# Side-chain changes in a nanobody designed against ribosomal protein mL49

The surface covered by this nanobody consisted of a helix end, the loop that follows it and one face of a second helix. It belongs to the large ribosomal subunit protein mL49 from Russulales.

Target sequence: MFSHSFSRAYSQAVKHVQYPYYLSRNSLGSLPVYTDIRNGGTNYTVHVRNVQGDAKALVDDLASTLFPEGSPEAARLKLRVHMSKHIILSGGRWKNTVQNWLKSRGF

Starting nanobody: QVQLQESGGGLVQPGGSLRLSCAASGTIDGFLNAGWYRQAPGKERELVASIDFFDNTYYAESVEGRFTISRDNVKNTLYLQMNSLKPEDTAMYYCRDRRYNSWGQGTQVTVSS

The predicted pose of the binder on its target:
Amino acid sequence: MFSHSFSRAYSQAVKHVQYPYYLSRNSLGSLPVYTDIRNGGTNYTVHVRNVQGDAKALVDDLASTLFPEGSPEAARLKLRVHMSKHIILSGGRWKNTVQNWLKSRGF
Amino acid sequence: QVQLQESGGGLVQPGGSLRLSCAASGTIDGFLNAGWYRQAPGKERELVASIDFFDNTYYAESVEGRFTISRDNVKNTLYLQMNSLKPEDTAMYYCRDRRYNSWGQGTQVTVSS
């Protein structure tokens, strides 16, 4: 069971809604959002690393809000959880989009 | 739990305009990803227009240039402005909140000469 106390402190200061997941910034002060490029540049993935709490809940929120339904981006977007704490996005060059999405939700 | 109620449908002549509204009640911090769907008799429900977290929009090809989706998150209301209506636009129109997977009960739009 995911604990509501996980997000209580920061939700009262900044947000109306508590999230069942949390991200720490990396040692450079940036969100832990990275690009992995393979096959000579044709296989682009975006990784959100070290998600604390319910990583599947973060996947569900991204999938349901990131792009307008019916758009080509929504059709290409694939998300999965790796090792219960890493999120992998494929189907586009989504690094800046994901970073902006996280920042606008208070991360 | 979010409850959605559509309004603004009616009978209109071809070339006319209607503005649909969808009011949200319950616990919601606005429409973050939402859309309008329609279902004509004997057809599958189809996506008409959608809007995402960043205000990017998508329109079905059959309505692009004629319909405009918008929202007012102060009023918790989603809109569909429908211009240059055609008989083919006749359908029951539904709003949907994608985040909560909630649907309204629909409002009828009838376009007939």

Residues are numbered sequentially along each chain, without an antibody numbering scheme. On the target, helical Ser64 and Thr65 lead into the loop from Leu66 to Ser71, which presents Pro68 and acidic Glu69. The second helix supplies Trp101, Ser104 and Arg105.

All structures and binding effects here are computed estimates, and none was measured. Each round altered the best design so far, called the parent.

## Round 1: Phe54Leu

The Phe54Leu variant's affinity was estimated to be lower than the parent's. In CDR2, Phe54 had rested against target Asn100 and Trp101, whereas the variant could not be placed confidently. Losing the aromatic ring may have weakened that packing in this background. The starting design remained the parent.

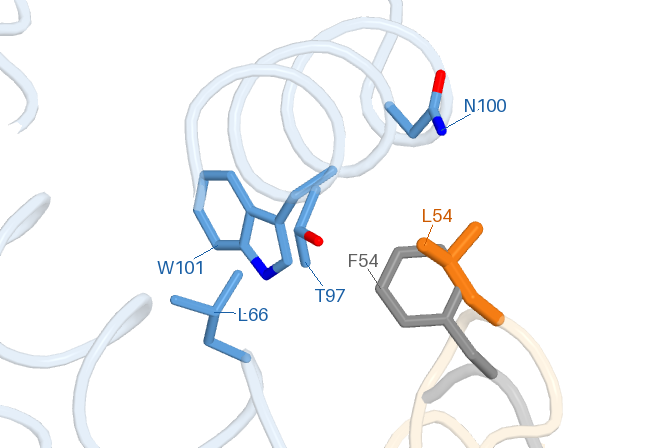
Phe54Leu near target Asn100 and Trp101, with the old side chain gray, the new one orange and target residues blue. Each close-up shows one of several predicted models, with close polar atoms joined by dashes; the text follows the consensus of the predictions, so the two can differ.

## Round 2: Asn33Thr + Ser50Arg + Phe53Tyr

For Asn33Thr + Ser50Arg + Phe53Tyr, predicted binding deteriorated sharply. Binder Asn33 (CDR1) and Ser50 (CDR2) had hydrogen-bonded to the target backbone at Phe67 and Glu69, while Phe53 lay against Thr65 and the second helix. No reliable pose emerged. A long arginine may have crowded the loop, although no single change could be blamed.

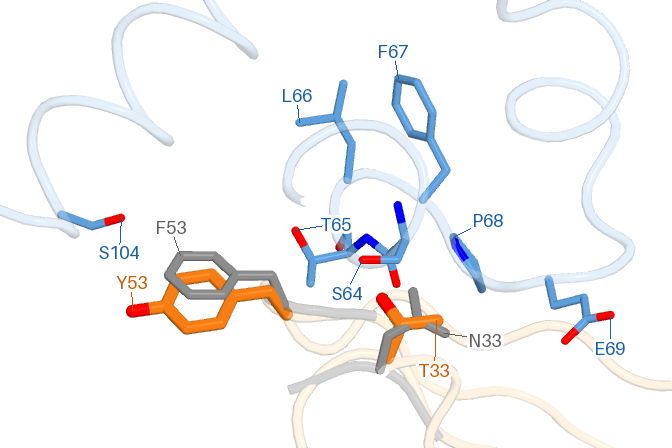
Phe53Tyr and Asn33Thr overlaid on the parent pose, near target Ser64 to Glu69 and Ser104.

## Round 3: Ile51Leu + Asp52Ser + Arg96Glu

Judged against the parent, Ile51Leu + Asp52Ser + Arg96Glu greatly diminished predicted binding. In the binder, Ile51 had only grazed target Pro68, Asp52 had lain along Leu66 to Pro68, and Arg96 (CDR3) had formed a salt bridge with Glu69. The new pose was uncertain, but replacing that attraction with like charges was a plausible cause.

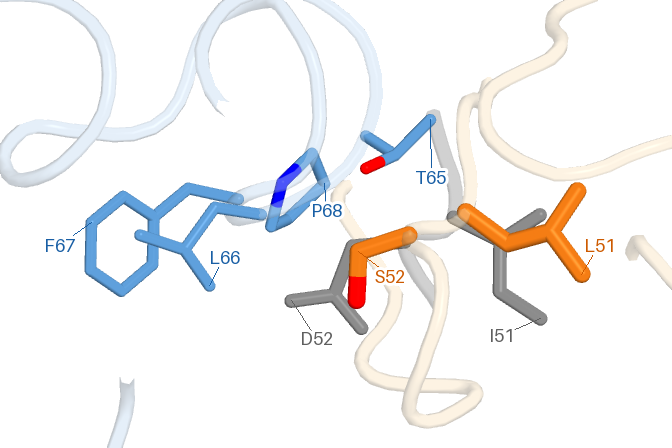
Asp52Ser and Ile51Leu beside target Thr65 to Pro68.

## Round 4: Asn56Asp

Following Asn56Asp, the modelled complex was much less stable. Asn56 in CDR2 had touched target Pro68, and no dependable arrangement was found with aspartate. Because the two side chains are nearly the same shape, the added charge or lost hydrogen-bond donor probably mattered.

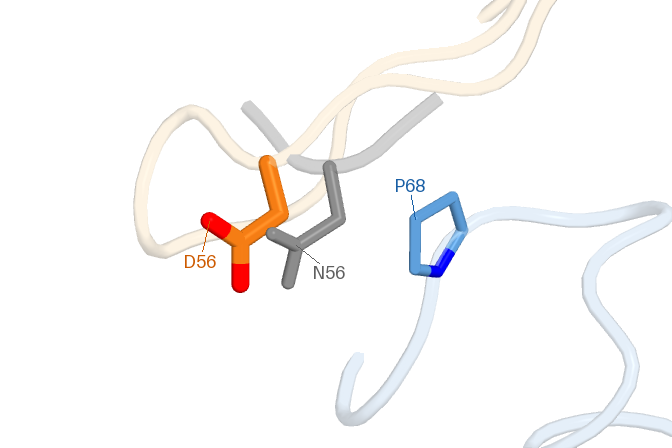
Asn56Asp beside target Pro68.

## Round 5: Phe54Tyr

The affinity of Phe54Tyr was estimated to be far below the parent's. Tyrosine kept the ring that had met target Asn100 and Trp101, yet the binder's position became unclear. The extra hydroxyl may have lacked room or a polar partner.

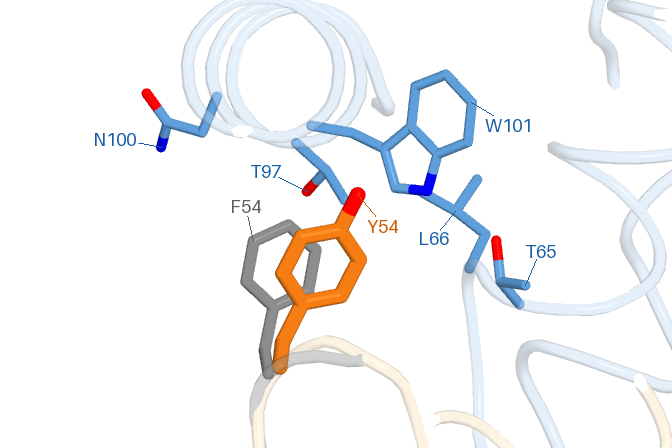
Phe54Tyr overlaid on the parent pose, near target Thr97, Asn100 and Trp101.

## Round 6: Asn33Asp + Ile51Asp + Asn56Asp

With Asn33Asp + Ile51Asp + Asn56Asp, predicted binding fell steeply, and no trustworthy pose remained. Aspartate cannot donate a side-chain hydrogen bond as binder Asn33 could to the target backbone, and the new negative charges may have repelled target Glu69. Asn56Asp had already been costly alone, so the other effects were unresolved.

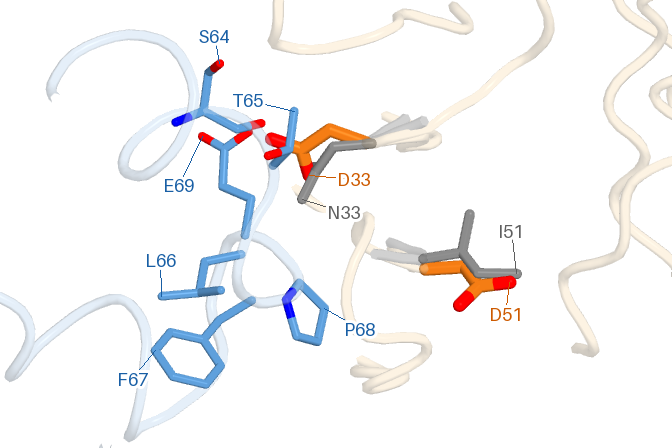
Asn33Asp and Ile51Asp overlaid on the parent pose, beside target Ser64 to Glu69.

## Round 7: Gly30Ser + Phe54Leu + Arg98Gly

Relative to the parent, Gly30Ser + Phe54Leu + Arg98Gly conferred much weaker predicted binding. Binder Gly30 (CDR1) had no steady contact, Phe54 had met the second helix, and Arg98 (CDR3) had lain against target Ser64 and Glu69. The variant's placement was doubtful. Glycine may have loosened CDR3, but its effect was not isolated.

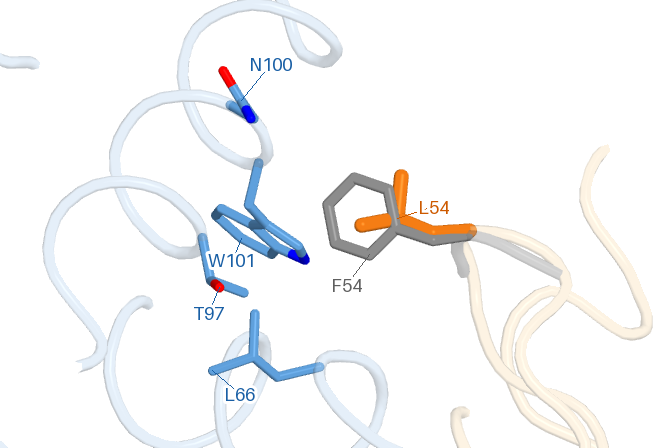
Phe54Leu overlaid on the parent pose, near target Asn100 and Trp101.

## Round 8: Asp52Asn

After Asp52Asn, the modelled complex was about as stable as before. Binder Asp52 had simply rested on target Leu66, Phe67 and Pro68; asparagine stayed against the latter two and hydrogen-bonded to the Leu66 backbone. Meanwhile, binder Ser50 lost contact with Pro68 and Arg99 with Thr65, possibly offsetting the new bond. The change was not kept.

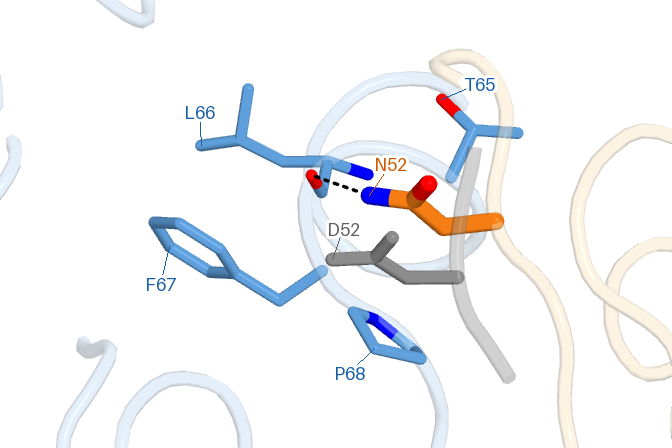
Asp52Asn beside target Thr65 to Pro68.

## Round 9: Asn56Ile

The Asn56Ile variant was estimated to have far lower affinity than the parent. A hydrophobic side chain might seem suited to target Pro68, but no convincing pose resulted. Together with Asn56Asp, this suggested a need for the neutral amide that the proline contact alone did not explain.

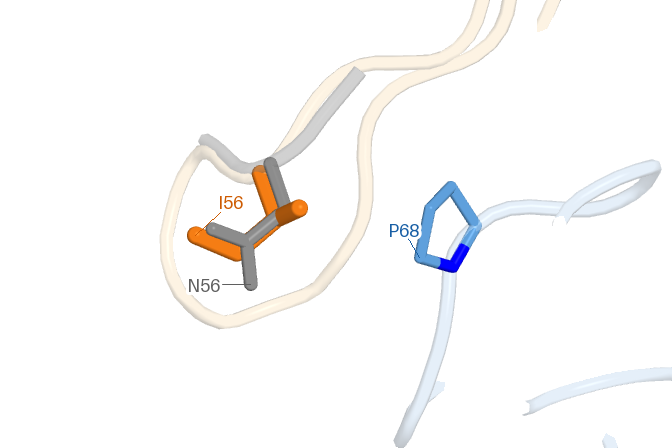
Asn56Ile beside target Pro68.

## Round 10: Asp52Glu + Tyr58Arg + Arg99Phe

For Asp52Glu + Tyr58Arg + Arg99Phe, expected binding worsened greatly. Binder Tyr58 (CDR2) had covered target Pro68, Gly70 and Ser71, while Arg99 (CDR3) had touched Thr65 near the like-charged Arg105. The variant had no well-defined pose. Any relief of repulsion was perhaps outweighed by lengthening residue 52 or removing the tyrosine.

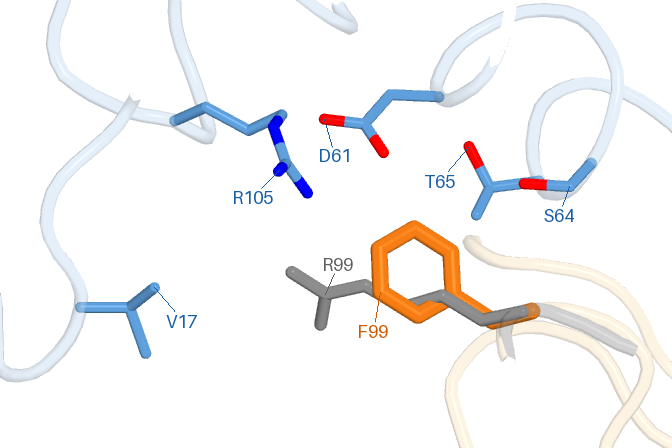
Arg99Phe overlaid on the parent pose, near target Ser64, Thr65 and Arg105.

## Round 11: Ser50Gly

Compared with the parent, Ser50Gly markedly reduced predicted binding. Binder Ser50 had fitted against target Pro68 and Glu69 and hydrogen-bonded to the Glu69 backbone. With glycine, the complex could not be modelled reliably, suggesting that this small hydroxyl helped anchor the loop.

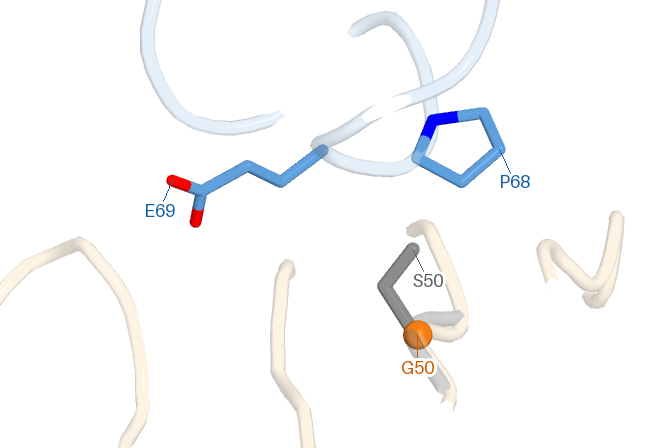
Ser50Gly overlaid on the parent pose, beside target Pro68 and Glu69.

## Round 12: Asp52Asn + Phe54Leu + Arg98Ser

Following Asp52Asn + Phe54Leu + Arg98Ser, the modelled complex was far more stable, and this variant became the parent. Binder Asn52 hydrogen-bonded to the target backbone at Thr65 and Leu66. Leu54 retained the Trp101 contact but not Asn100, and Ser98 retained Glu69 but not Ser64.

Neighboring binder residues also changed partners. Asn33 gave up packing against Ser64 and Thr65, met Pro68 and gained a hydrogen bond to the Glu69 backbone. Tyr58 reached Pro72, and framework Leu47 left Glu69.

Alone, Asp52Asn had been neutral and Phe54Leu unfavorable, while Arg98Ser was never tested separately. The smaller side chains may have let the target loop settle against the asparagines, but the gain could be assigned only to the combination.

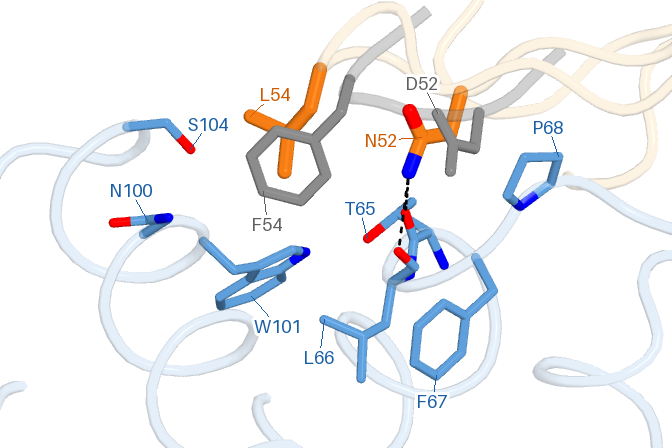
Asp52Asn and Phe54Leu near target Thr65 to Pro68, Asn100 and Trp101.

## Round 13: Gly30Ala

The Gly30Ala variant's affinity was estimated to be higher than the parent's, and it became the new parent. Neither residue contacted the target steadily. Elsewhere in the binder, Arg99 gained contact with target Thr65, Leu32 lost it, and Ser50 stopped packing against Glu69. These shifts did not clearly explain the gain; alanine may have stiffened CDR1.

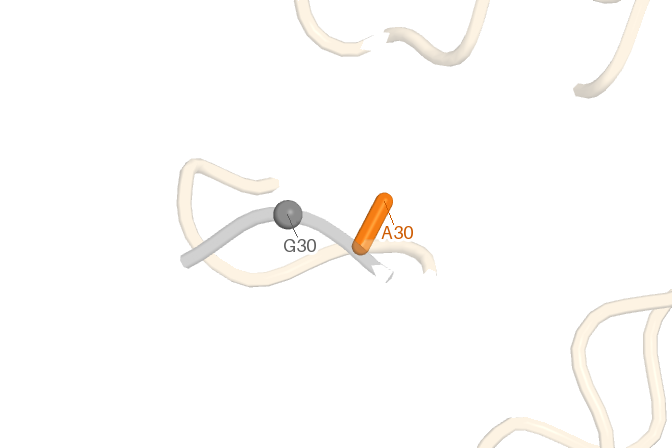
Gly30Ala, with no target residue close enough to be drawn.

## Round 14: Ser50Tyr + Tyr58Arg + Arg96Lys

With Ser50Tyr + Tyr58Arg + Arg96Lys, predicted binding deteriorated severely, leaving no credible pose. All three binder positions had met the target stretch from Pro68 to Pro72. Lysine preserved the charge facing Glu69, though not arginine's geometry, and tyrosine was probably too bulky for the serine site. Their contributions could not be separated.

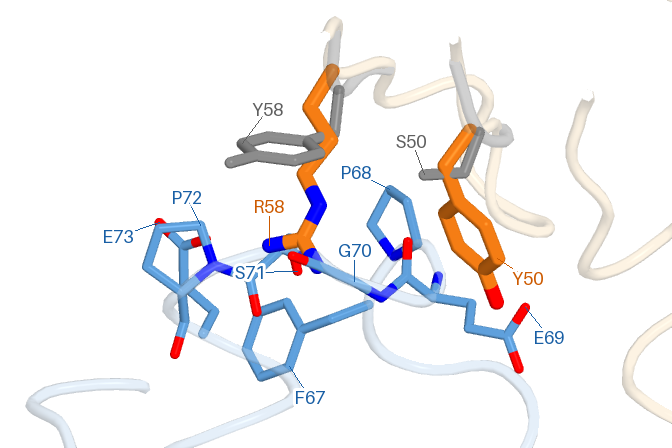
Tyr58Arg and Ser50Tyr overlaid on the parent pose, along target Phe67 to Glu73.

## Round 15: Phe53Leu + Leu54Ile + Tyr58Asn

Judged against the parent, Phe53Leu + Leu54Ile + Tyr58Asn left predicted binding essentially unchanged. Binder Leu53 kept target Thr65 and Trp101 and added Arg105, while Ile54 touched Asn100 in place of Trp101. Asn58 lost Pro72 but met Pro68 and hydrogen-bonded to the Gly70 backbone, and Asn52 gained contact with Phe67. Aromatic rings thus appeared dispensable in this combination, which was not carried forward.

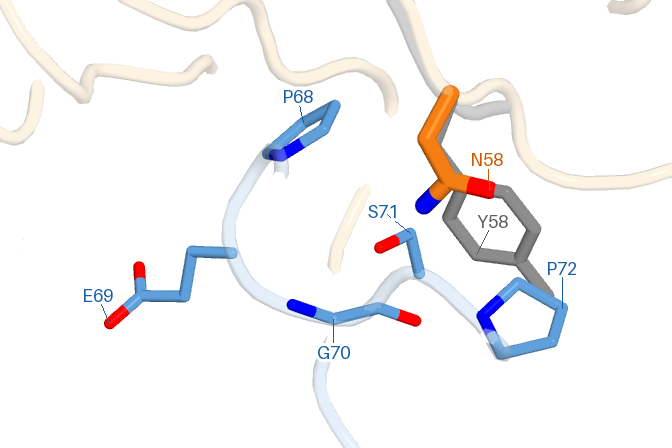
Tyr58Asn beside target Pro68 to Pro72.

## Round 16: Asn52Leu + Tyr58Leu + Arg96Asn

After Asn52Leu + Tyr58Leu + Arg96Asn, the complex was predicted to be much less stable, and its geometry was uncertain. Leucine lacks the amide with which binder Asn52 could bond to the Thr65 and Leu66 backbone, and Asn96 could not form a salt bridge with target Glu69. Either loss, or altered packing at binder position 58, might have been responsible.

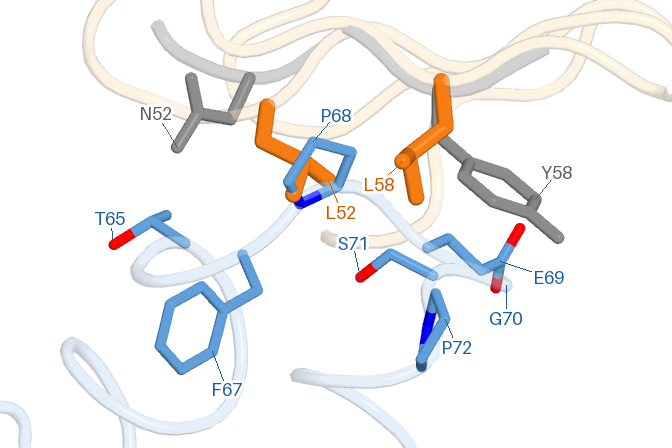
Asn52Leu and Tyr58Leu overlaid on the parent pose, near target Thr65 and Phe67 to Pro72.

## Round 17: Asn33Gln + Leu54Ile + Tyr58Ile

The affinity of Asn33Gln + Leu54Ile + Tyr58Ile was estimated to be far below the parent's, with no clear binding mode. Binder Asn33 had hydrogen-bonded to the target backbone at Ser64, Phe67 and Glu69, a fit that the longer glutamine may have disrupted. Ile54 had been tolerated in round 15, but Ile58 remained another possible cause.

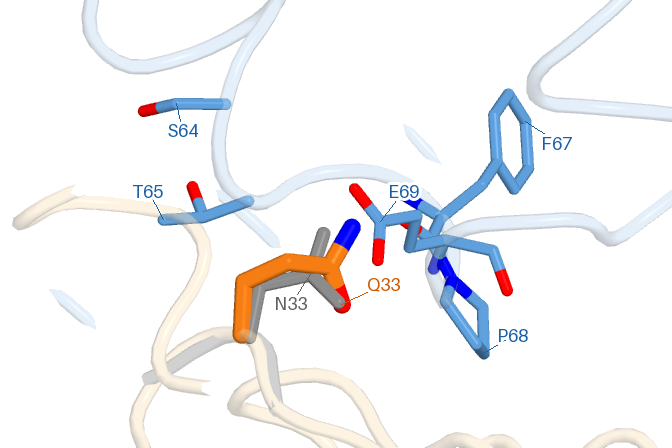
Asn33Gln overlaid on the parent pose, near target Ser64, Thr65 and Phe67 to Glu69.

## Round 18: Asn56His + Arg96Phe + Arg99Lys

For Asn56His + Arg96Phe + Arg99Lys, computed binding dropped sharply, and the pose was unresolved. Binder Arg99 had rested on target Ser64 and Thr65, and lysine was a conservative replacement. Losing the salt bridge to Glu69, or the sensitive asparagine beside Pro68, seemed a likelier explanation.

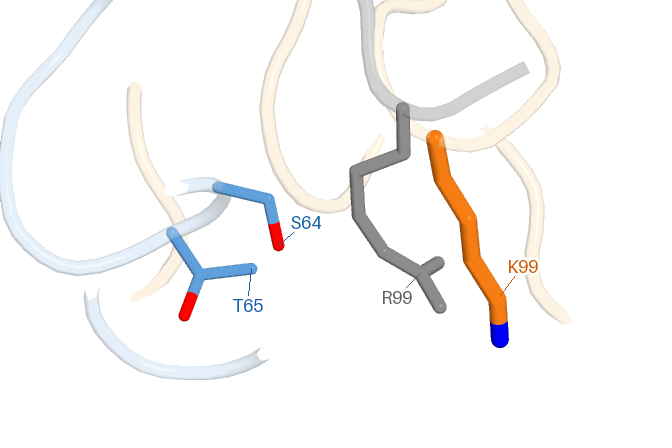
Arg99Lys overlaid on the parent pose, beside target Ser64 and Thr65.

## Round 19: Asn33Ser + Ser50Arg + Leu54Phe

Relative to the parent, Asn33Ser + Ser50Arg + Leu54Phe conferred far poorer predicted binding. Restoring phenylalanine near target Trp101 accompanied the replacement of both binder residues that had bonded to the Glu69 backbone. No firm pose was obtained. Serine may have been too short at position 33 and arginine too large at position 50.

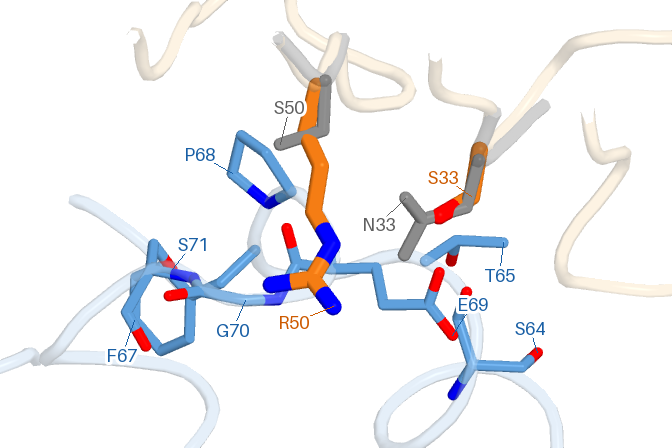
Asn33Ser and Ser50Arg overlaid on the parent pose, near target Ser64, Thr65 and Phe67 to Ser71.

## The final design and what the target favors

The best design came from round 13 and carried Gly30Ala + Asp52Asn + Phe54Leu + Arg98Ser. Its interface was confidently modelled, and its predicted binding far exceeded that of the starting nanobody.

Final sequence: QVQLQESGGGLVQPGGSLRLSCAASGTIDAFLNAGWYRQAPGKERELVASINFLDNTYYAESVEGRFTISRDNVKNTLYLQMNSLKPEDTAMYYCRDSRYNSWGQGTQVTVSS

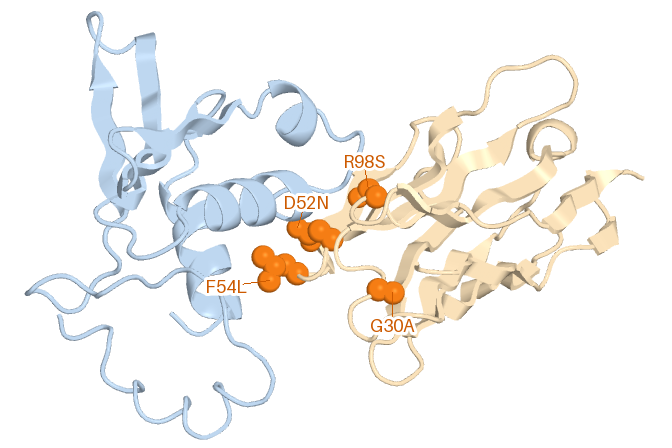
The whole final complex, with the target pale blue, the binder pale orange and side chains that differ from the start as orange spheres.

The predictions favored small, neutral polar side chains that hydrogen-bond to the target backbone from Ser64 to Glu69, namely binder Asn33, Ser50 and Asn52, together with Asn56 beside Pro68. The side chain of target Glu69 was held by a salt bridge from binder Arg96 and a hydrogen bond from framework Tyr37.

Around this center, they favored hydrophobic residues at binder positions 53 and 54 near target Trp101, and Tyr58 across Gly70 to Pro72, although asparagine served there in one combination. Ser98 and Leu54 were favored as a set with Asn52, and Ala30 helped without a direct contact.

The predictions argued against glycine at binder position 50, tyrosine at 54, and aspartate or isoleucine at 56. On the weaker evidence of combined changes, they also argued against bulky residues at 50, added negative charge facing the loop, and any tested replacement of Asn33 or Arg96.